# A minibinder against an isochorismatase-like domain

The target is an isochorismatase-like domain-containing protein, and the starting design is an 82-residue minibinder.

Target sequence: MWGERNNLQAEGNIERILRHWREMNRPVFHVQHLSMISTSPLRRDHIGSEIKDGVKPLPYEPLFQKSVNSAFIGTDLEDCLRKNGYQIIIIVGLTTDHCISTTTRMAANLGFKPYLISDATATFGRTLDKGKYYSPEEIHEINLVSLNHEFATVMDTATLMGSIEPVI

Starting design: GDEEDLWRLGFLGSSVILGLDNTPPALAMYAYNRVYRAYADDPERAEREARAIRRRARRATSEEELRAILREVARLRRRVRQ

Co-folded model of the target and the binder:
Amino acid sequence: MWGERNNLQAEGNIERILRHWREMNRPVFHVQHLSMISTSPLRRDHIGSEIKDGVKPLPYEPLFQKSVNSAFIGTDLEDCLRKNGYQIIIIVGLTTDHCISTTTRMAANLGFKPYLISDATATFGRTLDKGKYYSPEEIHEINLVSLNHEFATVMDTATLMGSIEPVI
Amino acid sequence: GDEEDLWRLGFLGSSVILGLDNTPPALAMYAYNRVYRAYADDPERAEREARAIRRRARRATSEEELRAILREVARLRRRVRQ
């Protein structure tokens, strides 16, 4: 089902970003896609990247569950962000062209200022029916090009980490 | 193992949203998280103390008062259970 993927270090970069946010006592909001859990039992991921406990929610970190691509549909995420005074948000996760693209576009339309972290998201290669194969790198890059400057500011993990200041 | 595979598959389609603002409500949430972490070995106390400090921060009547609360919580040391 899931084959060739780019950015094999995406989960490691997500873990680095979460560790940094937690050290700064800044909030982390988790959005889990339920249908992917229920329809994909026990399939091994051949990508070789290890998934670490560092990306799992902590007890005080909000967790939302969705059944469609947008994190804002069917969840309280928008209300939670607005009630806690957040407009500038960082978006990471999988996949670049589905859940991440949809969520980023919607966040921008809702008036948030999203930053999408290019090496903390990833996608898979695919073919339009029986036509040309598009590599995961091609799908990823085209989606980032489409999002950048219109819906989000695209940057990498190193740039993000170099631009964050402590709360105090 | 099978648990790792389930987690990996559950992460597919997931998003993590990270807040970056320093508005008064966001700073109150910072205070909540900082206090929770200071008492993390005692979850009931952590929740109680974190909620209390967040209420204080949300009731602050000036930016100066709020920043004083934040400096107070930043000085907290993790409670050591020994």

The binder lays a strand, Gly13 to Gly19, between two target strands and hydrogen-bonds to both backbones. Its first helix meets the target's Leu42, Ile51 and Leu94, while its second lies across the target's Asn25, Tyr60 and Asn84.

All structures and outcomes here are computed, not measured. Each round ranks a variant against the incumbent, the best design so far. Residues belong to the binder unless assigned to the target.

## Round 1: I17G and T23A

The pair is predicted to be strongly destabilizing for binding. Ile17 rests against the target's Phe29, Leu81, Ile89 and Ile91, and Thr23 hydrogen-bonds to the target's Gly85 backbone. The variant cannot be placed reliably, and losing either the hydrophobic side chain or the hydroxyl could be responsible.

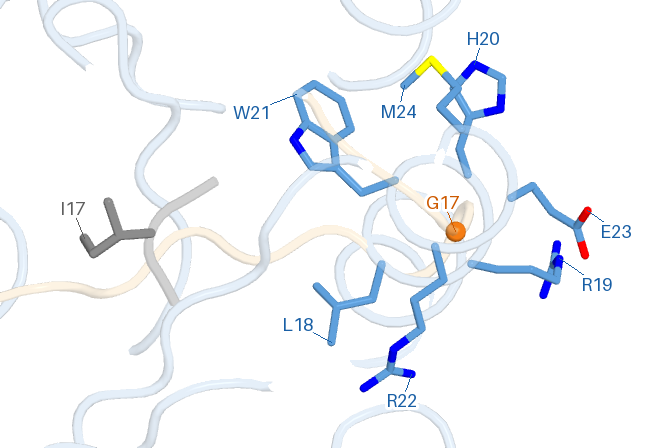
I17G overlaid on the incumbent's pose near target Trp21 and Arg22, with the old residue gray, the new orange and the target blue. Each close-up shows one of several predicted models, with close polar atoms joined by dashes; the text follows the consensus of the predictions, so the two can differ.

## Round 2: S15G and P25K

Carrying these substitutions, the binder has a far weaker predicted interaction. Ser15 pairs with the backbone of target Val31, and Pro25 touches target Asn84 and Gly85. No dependable pose emerges, perhaps because both replacements loosen the backbone.

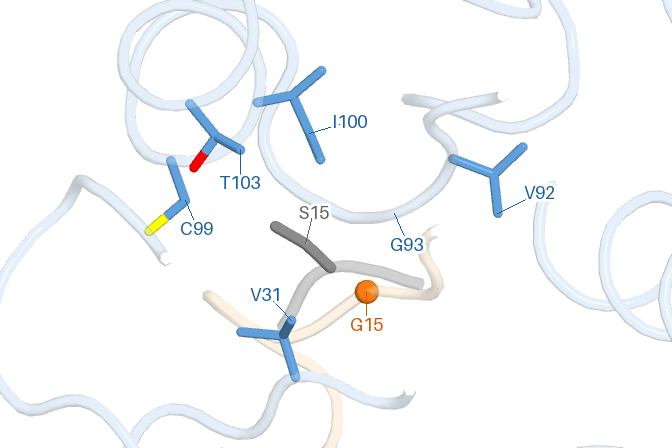
S15G near target Val31, Val92 and Gly93.

## Round 3: F11H and R58Y

With these in the sequence, predicted affinity is lower. Phe11 packs against target Glu11, Ile14 and Leu94, whereas the more polar histidine only grazes the surface. Tyr58 also loses arginine's hydrogen bond to target Asn84. Either loss may matter.

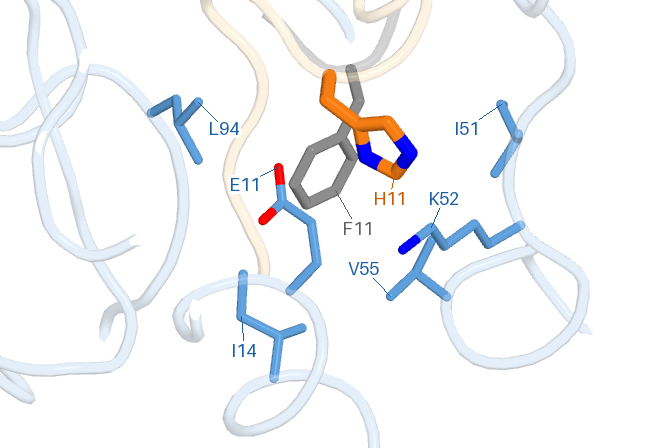
F11H among target Ile14, Ile51, Val55 and Leu94.

## Round 4: A26H

After A26H, the binder shows a large loss in predicted affinity. Ala26 lies against target Tyr86 and shares a backbone hydrogen bond with target Asn84. The variant's placement is uncertain, but an imidazole ring is probably too bulky for so close an approach.

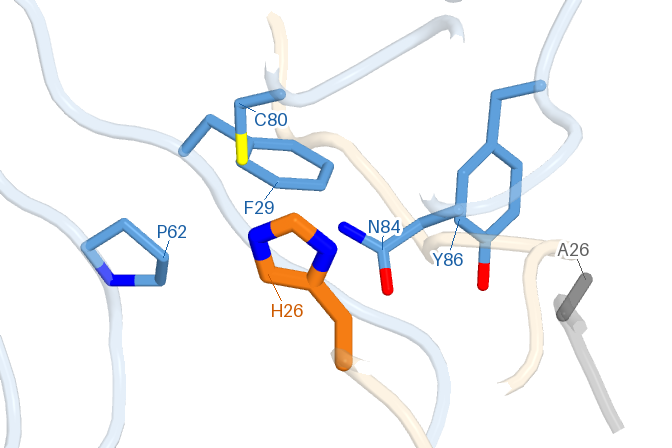
A26H overlaid on the incumbent's pose, beside target Asn84 and Tyr86.

## Round 5: L12H and G19Q

The modelled binder holds the target less firmly. Leu12 packs against target Leu94 and Phe124, which histidine merely brushes. Gln19 keeps glycine's backbone bonds and adds contact with target Pro27 and Tyr86, but Ile17 loses target Phe29 and Ile91, suggesting a disturbed strand.

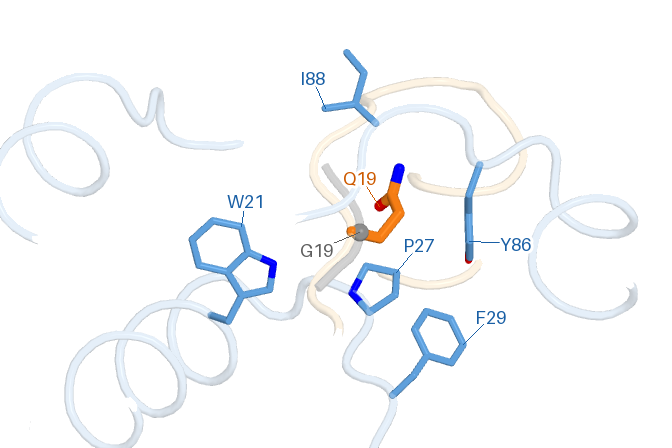
G19Q near target Trp21, Pro27 and Tyr86.

## Round 6: D2S and V16I

Binding is expected to be stronger, and this variant becomes the incumbent. Ile16 retains valine's backbone bond and packing with target Val92, and its extra carbon reaches target Leu18. Position 2 makes no lasting contact either way, so better hydrophobic filling is the likelier cause, although V16I is not tested alone.

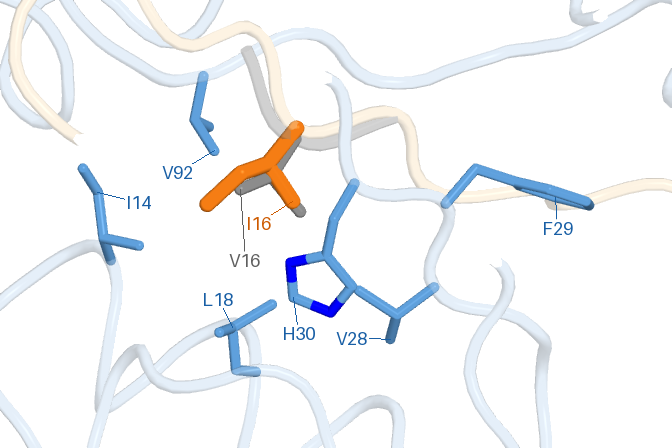
V16I beside target Leu18, His30 and Val92.

## Round 7: G19A and N22D

The computed verdict is destabilizing for binding. Asp22 turns a hydrogen bond with target Arg26 into a salt bridge, and Ala19 touches target Tyr86. However, Leu20 loses its backbone bond to that arginine, and Ile17 loses target Leu77 and Leu81. Again, a side chain at position 19 accompanies poorer packing at Ile17.

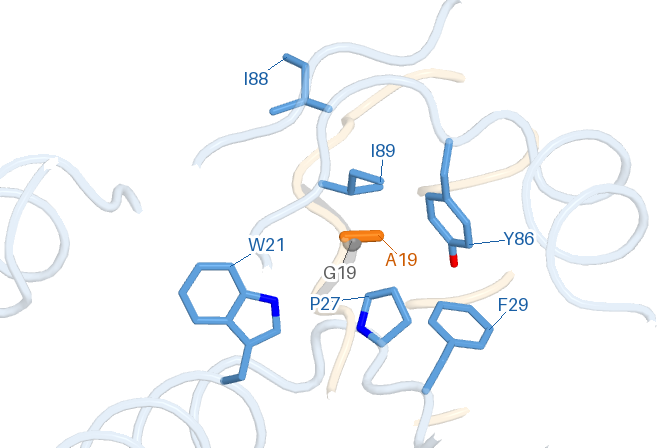
G19A near target Trp21, Pro27 and Tyr86.

## Round 8: P25T and R37I

This variant's predicted interaction is much weaker than the incumbent's, with no reliable placement. Isoleucine cannot reproduce Arg37's salt bridge to target Glu23 or its hydrogen bonds to target Arg22 and Asn25. Losing proline's rigidity at position 25 may also contribute.

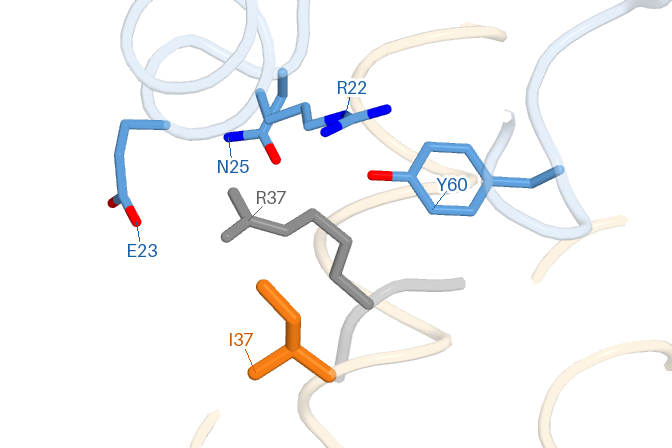
R37I overlaid on the incumbent's pose, near target Arg22, Glu23, Asn25 and Tyr60.

## Round 9: F11R and L18F

Once both are present, computed affinity is far lower. Arginine brings charge to a position facing target Ile14, Val55 and Leu94, while phenylalanine adds bulk where Leu18 meets target Trp21, Val28 and Ile90. This round cannot separate the two effects, and it gives no trustworthy pose.

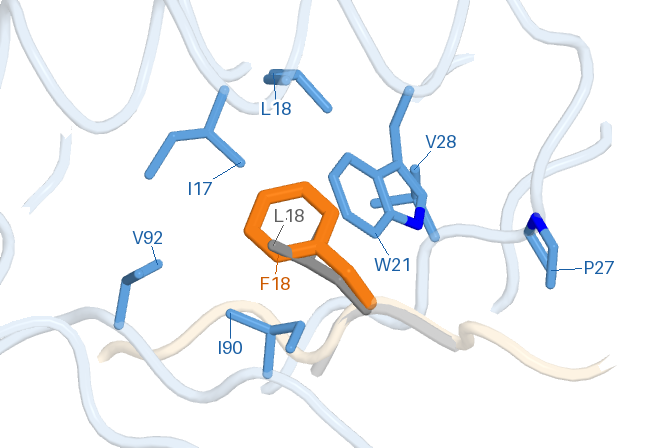
L18F among target Trp21, Val28 and Ile90.

## Round 10: T23E and R58S

The binder suffers a steep loss in predicted affinity. Thr23 and Arg58 hydrogen-bond to the target backbone at Gly85 and Lys83, respectively. The new arrangement is unresolved, but glutamate lacks threonine's donor group and serine is probably too short to replace arginine.

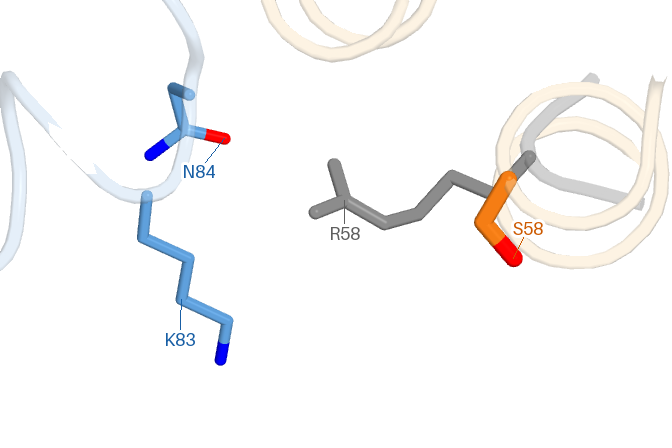
R58S overlaid on the incumbent's pose, near target Lys83 and Asn84.

## Round 11: D5E and L18F

The binder is predicted to hold the target about as firmly, so the incumbent stays. Phe18 keeps leucine's partners and adds target Ile17, Leu18 and Val92, while the binder's Ile16 and Ile17 lose some packing, possibly offsetting the gain. Glu5 only skims target Trp2. This tolerance points to F11R as the likelier liability in round 9.

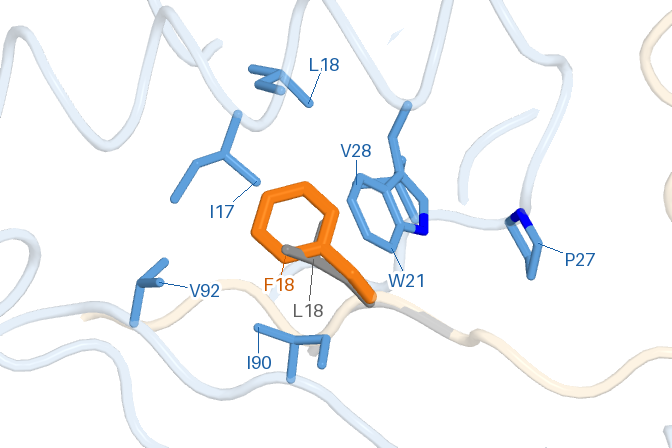
L18F among target Ile17, Leu18, Trp21 and Val92.

## Round 12: I16F and D21M

There is reason to expect much weaker binding, and no convincing pose is found. Phenylalanine may overfill the space Ile16 occupies beside target Leu18 and Val92. Methionine, meanwhile, cannot make Asp21's side-chain hydrogen bonds to the backbone of target Gln87 and Ile88.

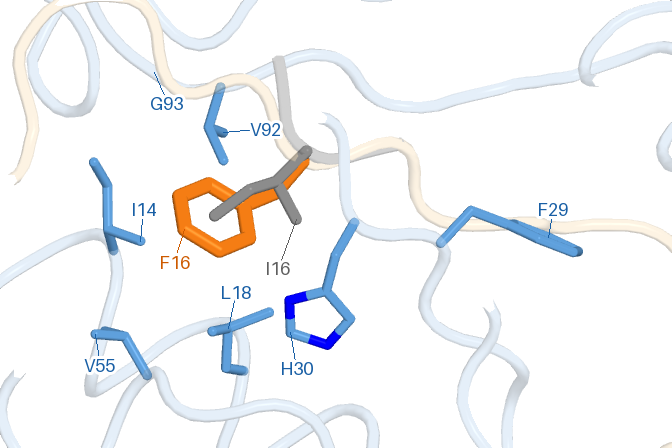
I16F near target Ile14, Leu18 and Val92.

## Round 13: I17R and Y32A

The pair is computed to be severely destabilizing for binding, leaving the binder's position uncertain. Tyr32 hardly reaches target Tyr60, whereas Ile17 sits in a hydrophobic cluster that includes target Phe29 and Ile91. The cost of burying arginine's charge is the more plausible explanation.

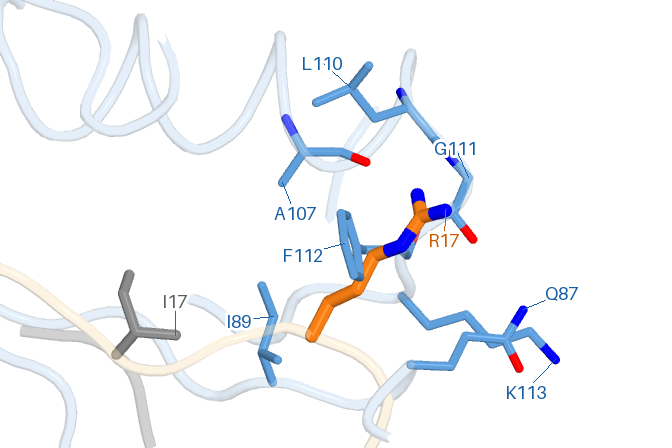
I17R overlaid on the incumbent's pose, with target Gln87, Ile89 and Phe112.

## Round 14: D41G

Carrying D41G, the binder forms a stronger predicted interaction and becomes the incumbent, retaining D2S and V16I. Neither residue at this loop position steadily touches the target. Elsewhere, Trp7 gains target Ile51, while Ile17 and Met29 lose some packing. These contacts do not clearly explain the improvement.

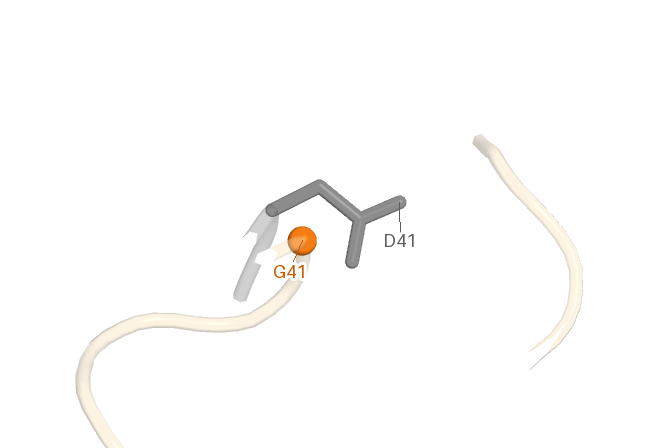
D41G, with no target residue close enough to draw.

## Round 15: L12F and P25Y

With both rings introduced, predicted affinity is far lower. Leu12 fits among target Leu42, Ile47, Leu94 and Phe124, and Pro25 lies against target Asn84 and Gly85. Either site may be crowded, though there is no reliable pose to show it.

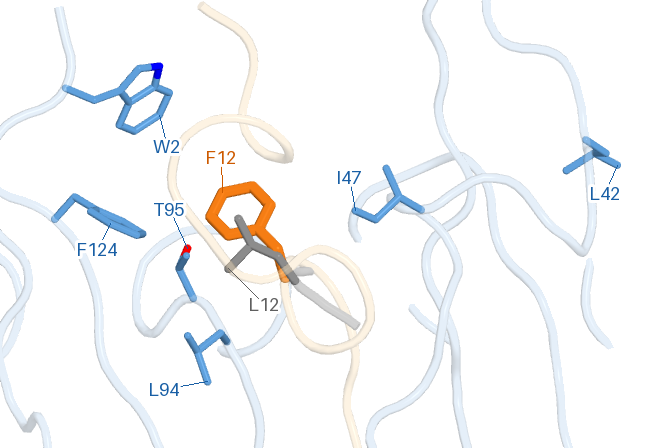
L12F among target Leu42, Ile47, Leu94 and Phe124.

## Round 16: S15A and L18F

The variant shows rough parity in predicted affinity and is not kept. Ala15 preserves the backbone bond to target Val31, so serine's hydroxyl appears dispensable. Phe18 again broadens its contacts while Ile16 loses one, this time with target Leu18.

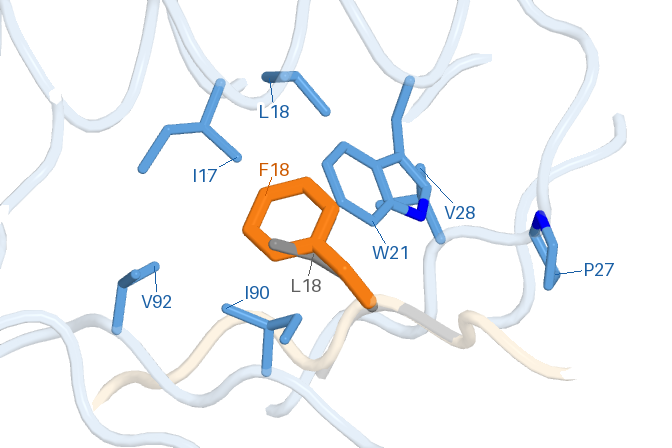
L18F beside target Leu18, Trp21, Val28 and Ile90.

## Round 17: Y30F and Y36M

The modelled binder holds on about as firmly, and the incumbent remains. Phe30 keeps target Asn25 and Val167 and adds target Met24 and Ile168. Met36 keeps target Tyr60 but loses target Pro59. Neither tyrosine hydroxyl seems essential.

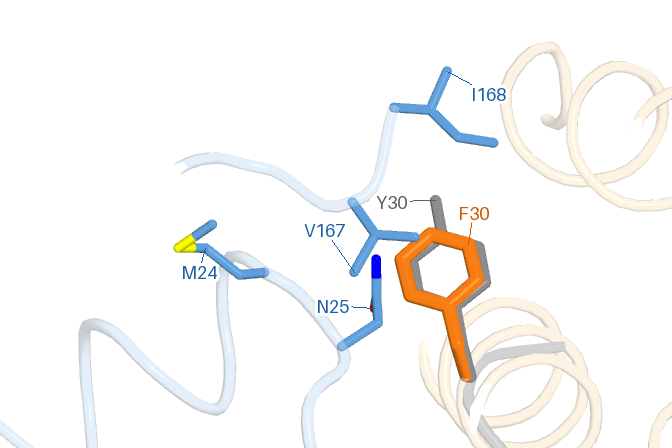
Y30F near target Met24, Asn25, Val167 and Ile168.

## Round 18: F11Y and L18R

Binding is expected to be far weaker, and the variant has no well-defined placement. Arginine puts charge where Leu18 meets target Trp21, Val28 and Ile90, a probable penalty. Tyrosine's hydroxyl may also suit Phe11's nonpolar surroundings poorly.

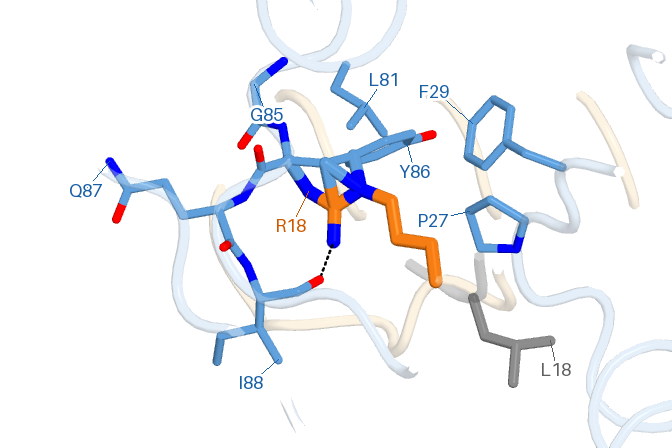
L18R with target Pro27, Phe29, Tyr86 and Ile88.

## The final design

The highest-ranked variant carries D2S, V16I and D41G. It has a confidently modelled interface and far better predicted binding than the start.

Final design: GSEEDLWRLGFLGSSIILGLDNTPPALAMYAYNRVYRAYAGDPERAEREARAIRRRARRATSEEELRAILREVARLRRRVRQ

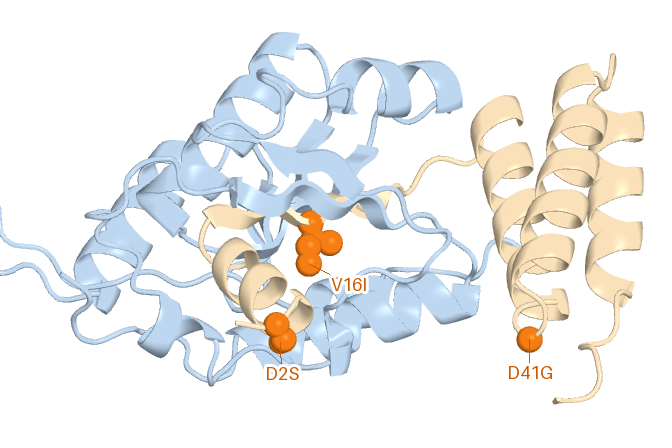
The final complex, with the target pale blue, the binder pale orange and the substitutions D2S, V16I and D41G as orange spheres.

## What the target wants from a binder

The predictions favor a binder strand at positions 13 to 19 that pairs with the target backbone on both sides. Its preferred side chains are hydrophobic: isoleucine at 16 and 17, and leucine or phenylalanine at 18. Phe11 and Leu12 extend that nonpolar surface.

Close approaches appear to suit the compact Gly19, Pro25 and Ala26, while Asp21, Thr23, Arg37 and Arg58 supply hydrogen bonds to the target backbone. Away from the interface, glycine is favored over aspartate at 41.

The predictions argue against charged or more polar residues at 11, 12, 17 and 18, added bulk at 19, 25 and 26, and removal of those side-chain hydrogen bonds. Only positions 26 and 41 are varied alone, so the other preferences are inferences from paired substitutions.